An asparagine in a loop between helices was the most distinctive residue of this site on a bacterial nucleotidyltransferase substrate binding protein like protein, since both chains of the starting antibody Fv met there.

Target sequence: MLQKIHDKLEKLEKALEKLEFMLSKGIDKDRAYIDSSIQRFEFVFELFWKSLKAFLEYVGKPAIFPRQIFEEAYKGNLIDEEKTWLQMMKDRNQISHSYDESLADDIYNNIKTYLPILKGTFSKLKSLETDLVTNK

Starting Fv: VH: EVQLLESGGGLVQPGGSLRLTCATSGFTFSSYSMSWVRQAPGKGLEWVSSYSHRNDETYYADSVKGRFTISRDNSKSTLSLHMNSLRAEDSALYFCAKLEKPPSGPYVIDSWGQGTLVTVSS VL: DIQMTQSPSTLSASVGDRVTITCRASQSVLVFLAWYQQKPGKAPKLLIYTASKLQSGVPSRFSGSGSGTEFTLTISSLQPDDFATYYCQHSFMVPSTFGQGTKVEIK

Predicted complex (target, then binder):
Amino acid sequence: MLQKIHDKLEKLEKALEKLEFMLSKGIDKDRAYIDSSIQRFEFVFELFWKSLKAFLEYVGKPAIFPRQIFEEAYKGNLIDEEKTWLQMMKDRNQISHSYDESLADDIYNNIKTYLPILKGTFSKLKSLETDLVTNK
Amino acid sequence: EVQLLESGGGLVQPGGSLRLTCATSGFTFSSYSMSWVRQAPGKGLEWVSSYSHRNDETYYADSVKGRFTISRDNSKSTLSLHMNSLRAEDSALYFCAKLEKPPSGPYVIDSWGQGTLVTVSS
Amino acid sequence: DIQMTQSPSTLSASVGDRVTITCRASQSVLVFLAWYQQKPGKAPKLLIYTASKLQSGVPSRFSGSGSGTEFTLTISSLQPDDFATYYCQHSFMVPSTFGQGTKVEIK
Repeated sequence: MLQKIHDKLEKLEKALEKLEFMLSKGIDKDRAYIDSSIQRFEFVFELFWKSLKAFLEYVGKPAIFPRQIFEEAYKGNLIDEEKTWLQMMKDRNQISHSYDESLADDIYNNIKTYLPILKGTFSKLKSLETDLVTNK
Repeated sequence: EVQLLESGGGLVQPGGSLRLTCATSGFTFSSYSMSWVRQAPGKGLEWVSSYSHRNDETYYADSVKGRFTISRDNSKSTLSLHMNSLRAEDSALYFCAKLEKPPSGPYVIDSWGQGTLVTVSS
Repeated sequence: DIQMTQSPSTLSASVGDRVTITCRASQSVLVFLAWYQQKPGKAPKLLIYTASKLQSGVPSRFSGSGSGTEFTLTISSLQPDDFATYYCQHSFMVPSTFGQGTKVEIK
């Protein structure tokens, strides 16, 4: 249903705003900004694949697992490339299994490179949701 | 002003080969994906092949896969379609097409050439 | 592959008539649908993209609507210049297929 997509995108927008805010604060000596940015990224990533899952359900192509969801989303032109999203998944999974300050620093730097792609994809999905509502 | 000019069509025997060329101007060629679309006499439009500018990926309709090869030369702003093992059903007017990406969706064809005619007959 | 079916195949109408052409997809294409106009001996011309958005330079009597599997192109008041064949095309996935076409003839 379009309401499910709308609700997911509304939450995703707020989560993206919080991630962008934390990244804009830069690096702090106590590592609080780095750790918060990583936590915000994990939440943003989860909301993204759940949002894509909702679009796939809407078109009758249900997928359960994040890798499958990104593959189907790419095939269905919901996202413009697949490789970066799979790298995000790898980074997110590494965070969940262990903590290491060197790994966290690497992931933090990767998140900075992901942010433009995350924002661009959200804008595309939001525009698509608006068009679906307008053409209902 | 966007201009697309196809050439290289002609009469060819079954099993033969042709190379179609699309000369382009009026836009930054390397920044846009391109397609070939064909139309058999008295018939509708059929997508044949696309070239993605972002990753240099190529795509083909099942009916031409393995026989046709799309390529481009950014330095000459030209798109090509190399056609091998031609069949009677490949007879058509072949259009060069420029793709544009709207904000919410995938590519659409926003400019078409006039076409070049390919006739495959014995 | 996604099949695109247009109806009717041919229609006859008078100048001033409201004309509606339908396009049905065998599975959802969201709003990733375009409409093209082709006059005899000419290349196609983009009319509508993203189901309902009017291409620059296209008269406002043309409109598109629909999402998912059902789409319409409407000409609100048919003009002599609108005699042509109309095609829908999805771009949801490869292959990006066209409908069979709808020929609009002036009665």

Every structure and every effect on binding described here came from computational prediction, not measurement. Numbering is sequential along each chain.

Target Asn77 hydrogen-bonded to the backbone of light-chain Ser91 and Phe92 and touched heavy-chain Pro106. Nearby, CDR-L1 covered a hydrophobic patch of target Tyr58, Val59, Leu128 and Leu132. Salt bridges joined heavy-chain Lys101 to target Asp80 and light-chain Lys53 to target Asp131. This Fv was the first incumbent, the running best on which each new design was built.

## Design 1

Light-chain Val31Asn, in CDR-L1, was computed to be strongly unfavorable. Valine had rested against target Asp131, Leu132 and Asn135, whereas the variant could not be placed reliably. A polar amide probably made a poor cover for the leucine.

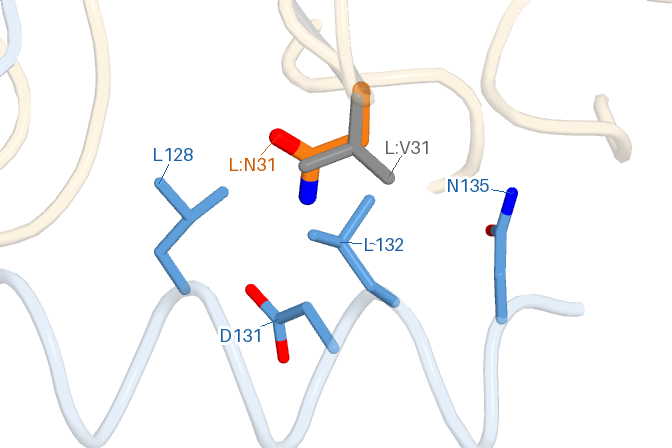
Light-chain Val31Asn, with the old side chain gray, the new one orange, and target Leu128, Asp131, Leu132 and Asn135 blue. Throughout, dashed lines are the polar contacts of just the one model drawn; the description keeps to bonds found in a majority of the models.

## Design 2

In CDR-L3, light-chain Phe92Trp was computed to be highly unfavorable. Phenylalanine had lain against target Gly76 while its backbone bonded to Asn77. No dependable complex emerged with tryptophan, whose larger ring may not have fitted beside this loop.

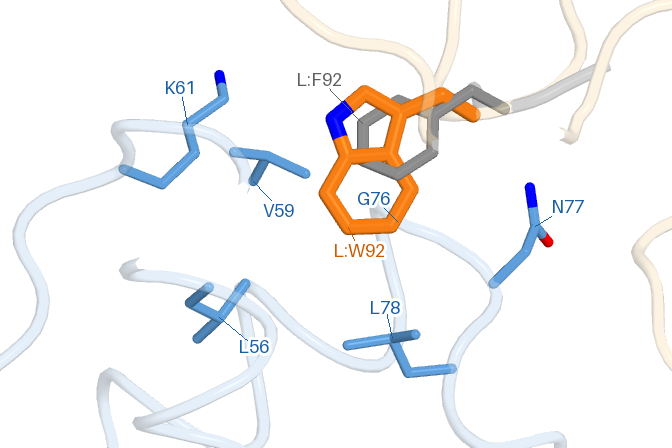
Light-chain Phe92Trp near target Val59, Lys61, Gly76 and Asn77.

## Design 3

Heavy-chain Ser104Asp and light-chain Leu30Phe were together computed to be very unfavorable, and the binding geometry became uncertain. The CDR-H3 serine had touched target Ser127 and hydrogen-bonded to Asp131, while the CDR-L1 leucine had filled the hydrophobic patch. Either repulsion between aspartates or crowding by the ring could have been responsible.

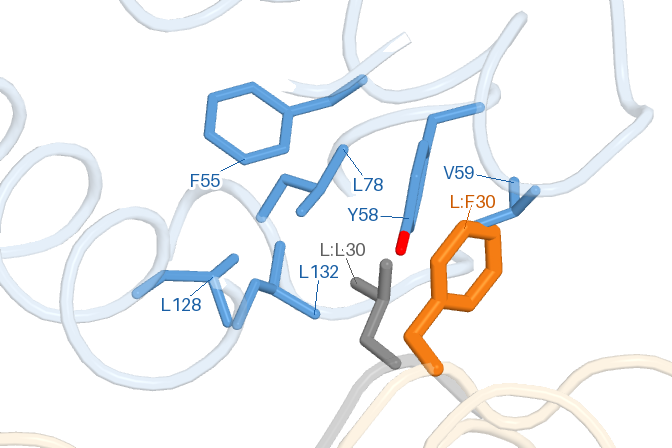
Light-chain Leu30Phe, overlaid on the earlier design's pose, among target Tyr58, Val59, Leu128 and Leu132.

## Design 4

The computed effect of light-chain Met93Leu, in CDR-L3, was strongly unfavorable. Methionine had only grazed target Lys61, Lys75 and Asn77, and the variant lacked a reliable placement. Such faint contacts did not explain so large a loss.

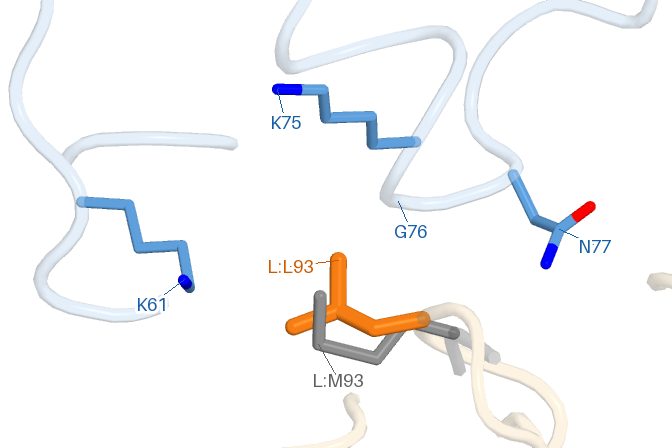
Light-chain Met93Leu beside target Lys61, Lys75, Gly76 and Asn77.

## Design 5

Light-chain Ser96Glu, in CDR-L3, was computed to be favorable and was carried forward. Serine had made no consistent target contact, and the longer glutamate just reached target Asn77. That hardly accounted for the gain, so an indirect effect on the loop was possible.

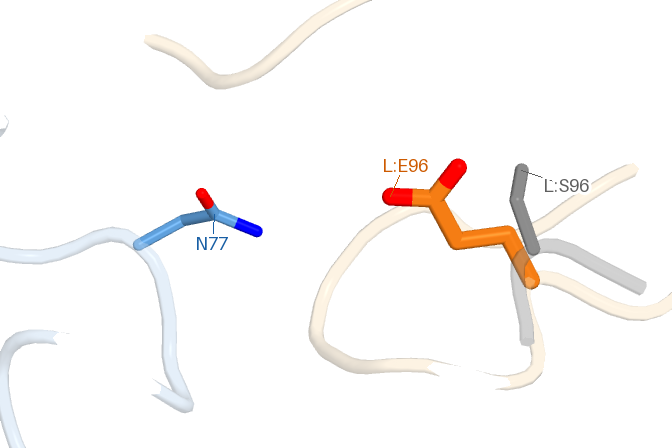
Light-chain Ser96Glu with target Asn77.

## Design 6

On the new incumbent, light-chain Phe92Val was computed to be sharply unfavorable. The ring had by then contacted target Val59 and Lys61 as well as Gly76, with the backbone still bonded to Asn77. Valine gave no trustworthy complex. Losses with both larger and smaller side chains suggested a close fit for phenylalanine.

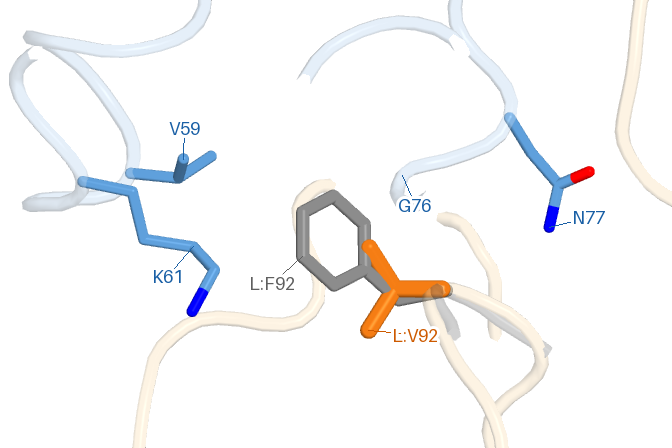
Light-chain Phe92Val, superimposed on the earlier design's pose, with target Val59, Lys61, Gly76 and Asn77.

## Design 7

Light-chain Met93Ile was computed to be very unfavorable. The incumbent's methionine had leaned on target Lys61, but the variant's position was unresolved. Since leucine had also fared badly, this spot perhaps needed a flexible, unbranched side chain.

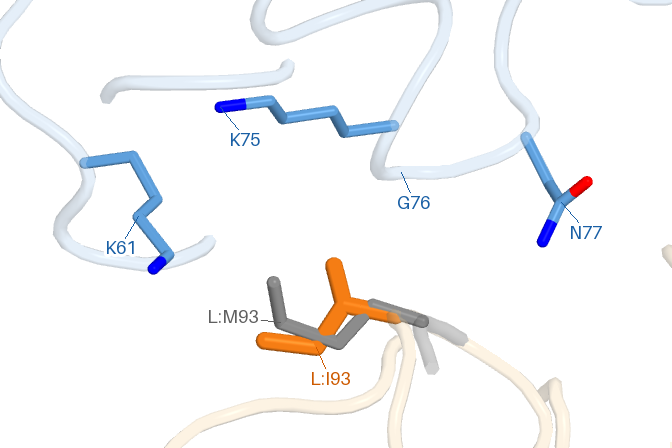
Light-chain Met93Ile near target Lys61, Lys75, Gly76 and Asn77.

## Design 8

Two CDR-H3 substitutions, heavy-chain Lys101Arg and Pro106Ser, were jointly computed to be favorable, and both entered the incumbent. Like lysine, arginine formed a salt bridge with target Asp80 despite the nearby positive charge of target Lys124. It also lay against Asp80 and hydrogen-bonded to the backbone and side chain of target Asn77, as its broad guanidinium group allowed. Serine kept proline's contact with Asn77 and added a hydrogen bond. The richer polar network plausibly helped, though neither substitution could be credited alone.

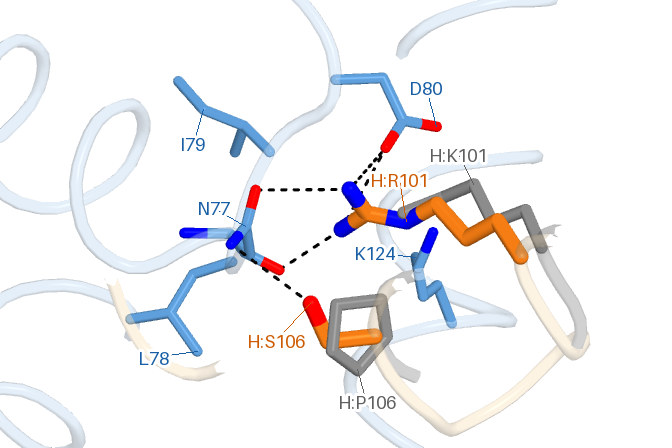
Heavy-chain Lys101Arg and Pro106Ser with target Asn77, Asp80 and Lys124.

## Design 9

Combining heavy-chain Glu57Tyr and Arg101His was computed to be strongly unfavorable, leaving no credible bound arrangement. The CDR-H2 glutamate had hydrogen-bonded to target Tyr74, and arginine had linked target Asn77 and Asp80. Histidine, shorter and mostly neutral, probably could not do the same, although the bulky tyrosine may also have contributed.

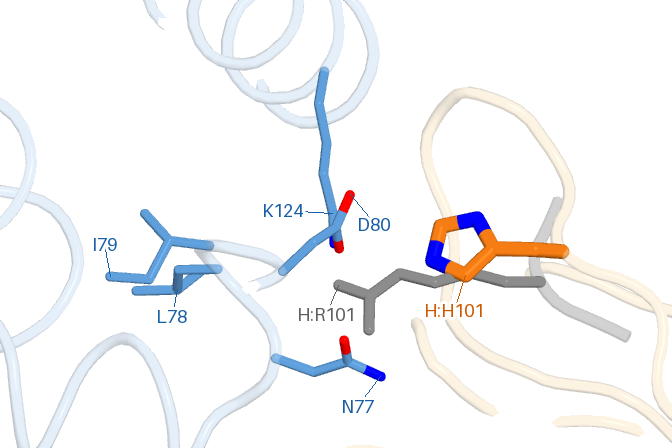
Heavy-chain Arg101His near target Asn77, Asp80 and Lys124.

## Design 10

Light-chain Ala51Thr, in CDR-L2, was computed to be unfavorable. Alanine had brushed target Asn135, and threonine sat more fully against it. The added contact did not explain the loss, a reminder that touching more surface need not help.

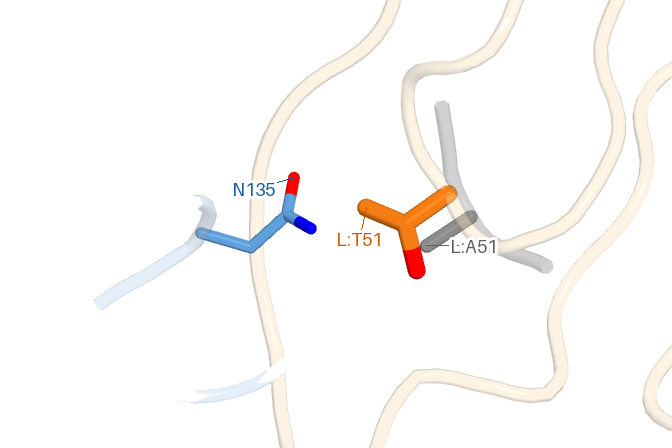
Light-chain Ala51Thr beside target Asn135.

## Design 11

Heavy-chain Arg54Ile, in CDR-H2, was computed to be favorable and joined the incumbent. Both side chains lay against target Asp80, so there was no salt bridge to lose. Elsewhere, light-chain Thr50 regained contact with target Asp131, while heavy-chain Ser106 lost its hydrogen bond to target Asn77. Isoleucine may have offered similar packing with less flexibility, but the contacts gave no clear reason.

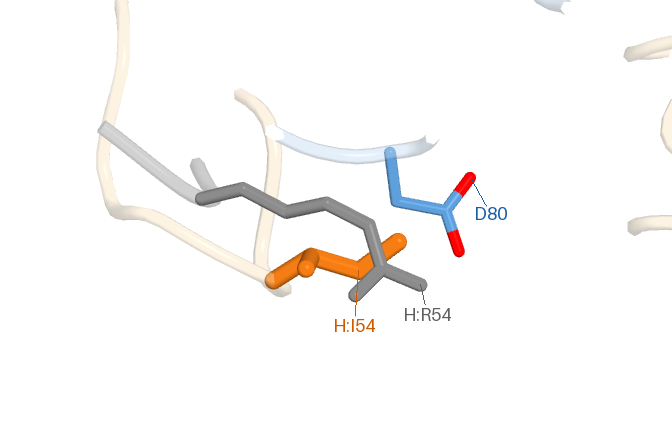
Heavy-chain Arg54Ile beside target Asp80.

## Design 12

Heavy-chain Glu57Asp with Val108Ser was computed to be highly unfavorable. Aspartate hydrogen-bonded to target Tyr74, which glutamate had by then only skimmed, and CDR-H3 position 108 made no lasting target contact in either form. Heavy-chain Tyr107 gained a hydrogen bond to target Asp80, but heavy-chain Arg101 lost its salt bridge there, and heavy-chain Ser104 left target Ser127 and Leu128. The pattern suggested a shift in CDR-H3 that outweighed the new bonds.

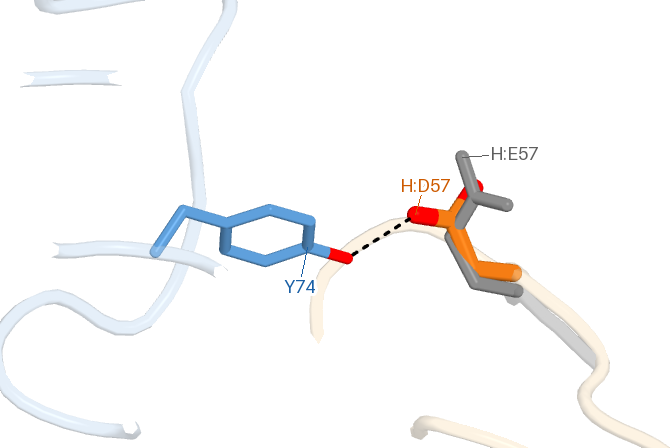
Heavy-chain Glu57Asp with target Tyr74.

## Design 13

For heavy-chain Glu100Ser plus Val108Ser, the computed outcome was very unfavorable. Neither original residue had steadily touched the target, yet the variant could not be positioned with confidence. One or both may have supported the shape of CDR-H3.

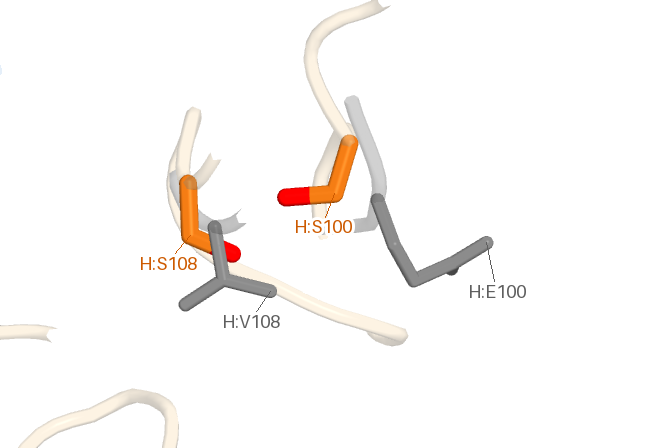
Heavy-chain Glu100Ser and Val108Ser, with no target residue close enough to draw.

## Design 14

Pairing heavy-chain Thr58Ile, in CDR-H2, with heavy-chain Val108Ser was computed to be strongly unfavorable. Neither position engaged the target before or after. Heavy-chain Ile54 gained contact with target Glu81 and heavy-chain Tyr107 bonded to target Asp80, but heavy-chain Ser104 lost its hold on target Ser127, Leu128 and Asp131. Val108Ser, shared by three large losses, was the likeliest cause, although it was never tried alone.

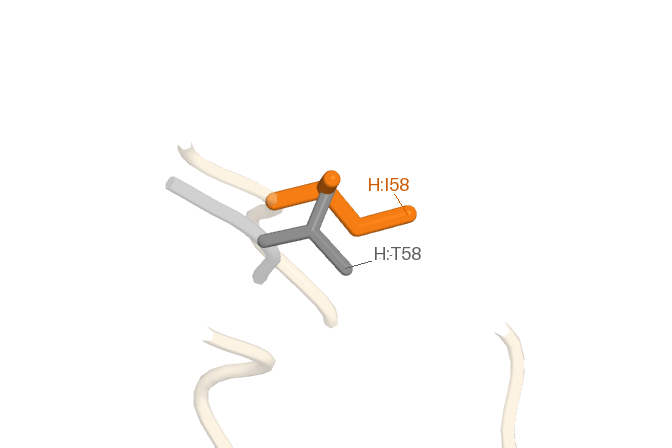
Heavy-chain Thr58Ile, with no target residue within drawing range.

## Design 15

Heavy-chain Pro102Ser, in CDR-H3, was computed to be roughly neutral, so the incumbent stayed. Neither residue made a persistent target contact, and the loop apparently did not depend on proline's rigidity here.

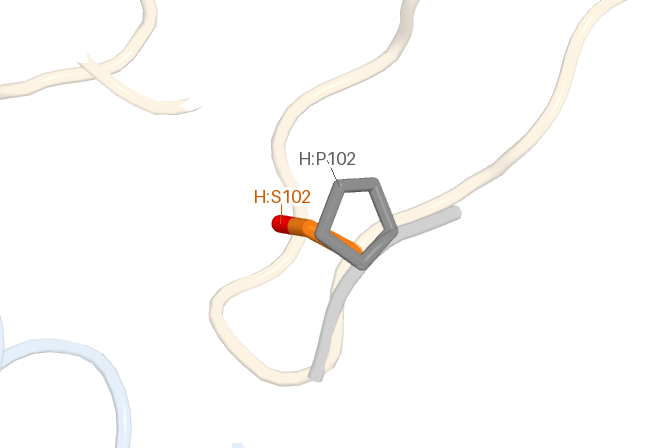
Heavy-chain Pro102Ser, with no target residue near enough to show.

## Design 16

Light-chain Val31Pro was computed to be severely unfavorable. Valine had covered target Asp131, Leu132 and Asn135, and the variant yielded no convincing complex. Proline may have distorted CDR-L1 and, like asparagine, probably failed to reproduce valine's branched, nonpolar surface.

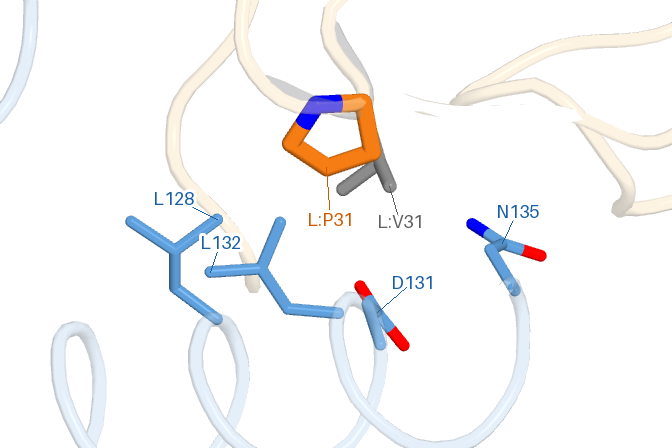
Light-chain Val31Pro near target Leu128, Asp131, Leu132 and Asn135.

## What the predictions favored

Design 11 was the best overall and was computed to be far more favorable than the start. It carried light-chain Ser96Glu and heavy-chain Arg54Ile, Lys101Arg and Pro106Ser.

Final Fv: VH: EVQLLESGGGLVQPGGSLRLTCATSGFTFSSYSMSWVRQAPGKGLEWVSSYSHINDETYYADSVKGRFTISRDNSKSTLSLHMNSLRAEDSALYFCAKLERPPSGSYVIDSWGQGTLVTVSS VL: DIQMTQSPSTLSASVGDRVTITCRASQSVLVFLAWYQQKPGKAPKLLIYTASKLQSGVPSRFSGSGSGTEFTLTISSLQPDDFATYYCQHSFMVPETFGQGTKVEIK

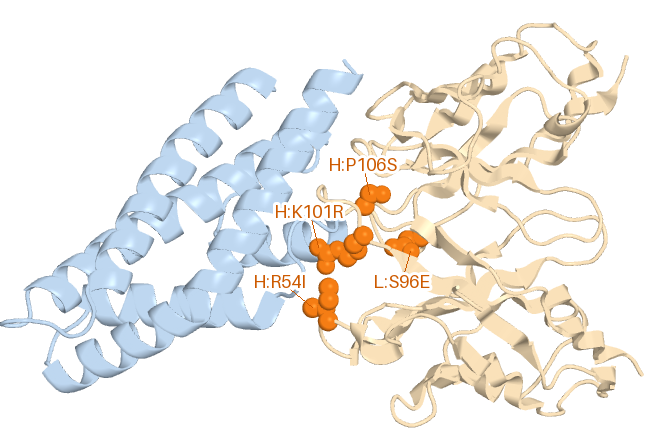
The final complex, with the target pale blue, the antibody pale orange and side chains that differ from the start as orange spheres.

The predictions favored closely fitted nonpolar side chains on the light chain: Leu30 and Val31 against the target's helices, and Phe92 and unbranched Met93 beside its Asn77 loop. Polar contacts framed these, with the light-chain Ser91 backbone bonding to target Asn77, and light-chain Lys53 and heavy-chain Ser104 engaging target Asp131.

Near target Asp80 and Asn77, the preferred heavy-chain combination was a long, positive arginine at 101 with a small, polar serine at 106. Isoleucine at heavy-chain 54 and glutamate at light-chain 96 also helped, for less evident reasons.

The predictions argued against resizing light-chain Phe92, branching light-chain position 93, enlarging light-chain Ala51, or putting an amide or proline at light-chain 31. Less certainly, because the substitutions came in pairs, they disfavored a ring at light-chain 30, an acid at heavy-chain 104, histidine at heavy-chain 101, and serine in place of heavy-chain Val108, which seemed to matter without touching the target.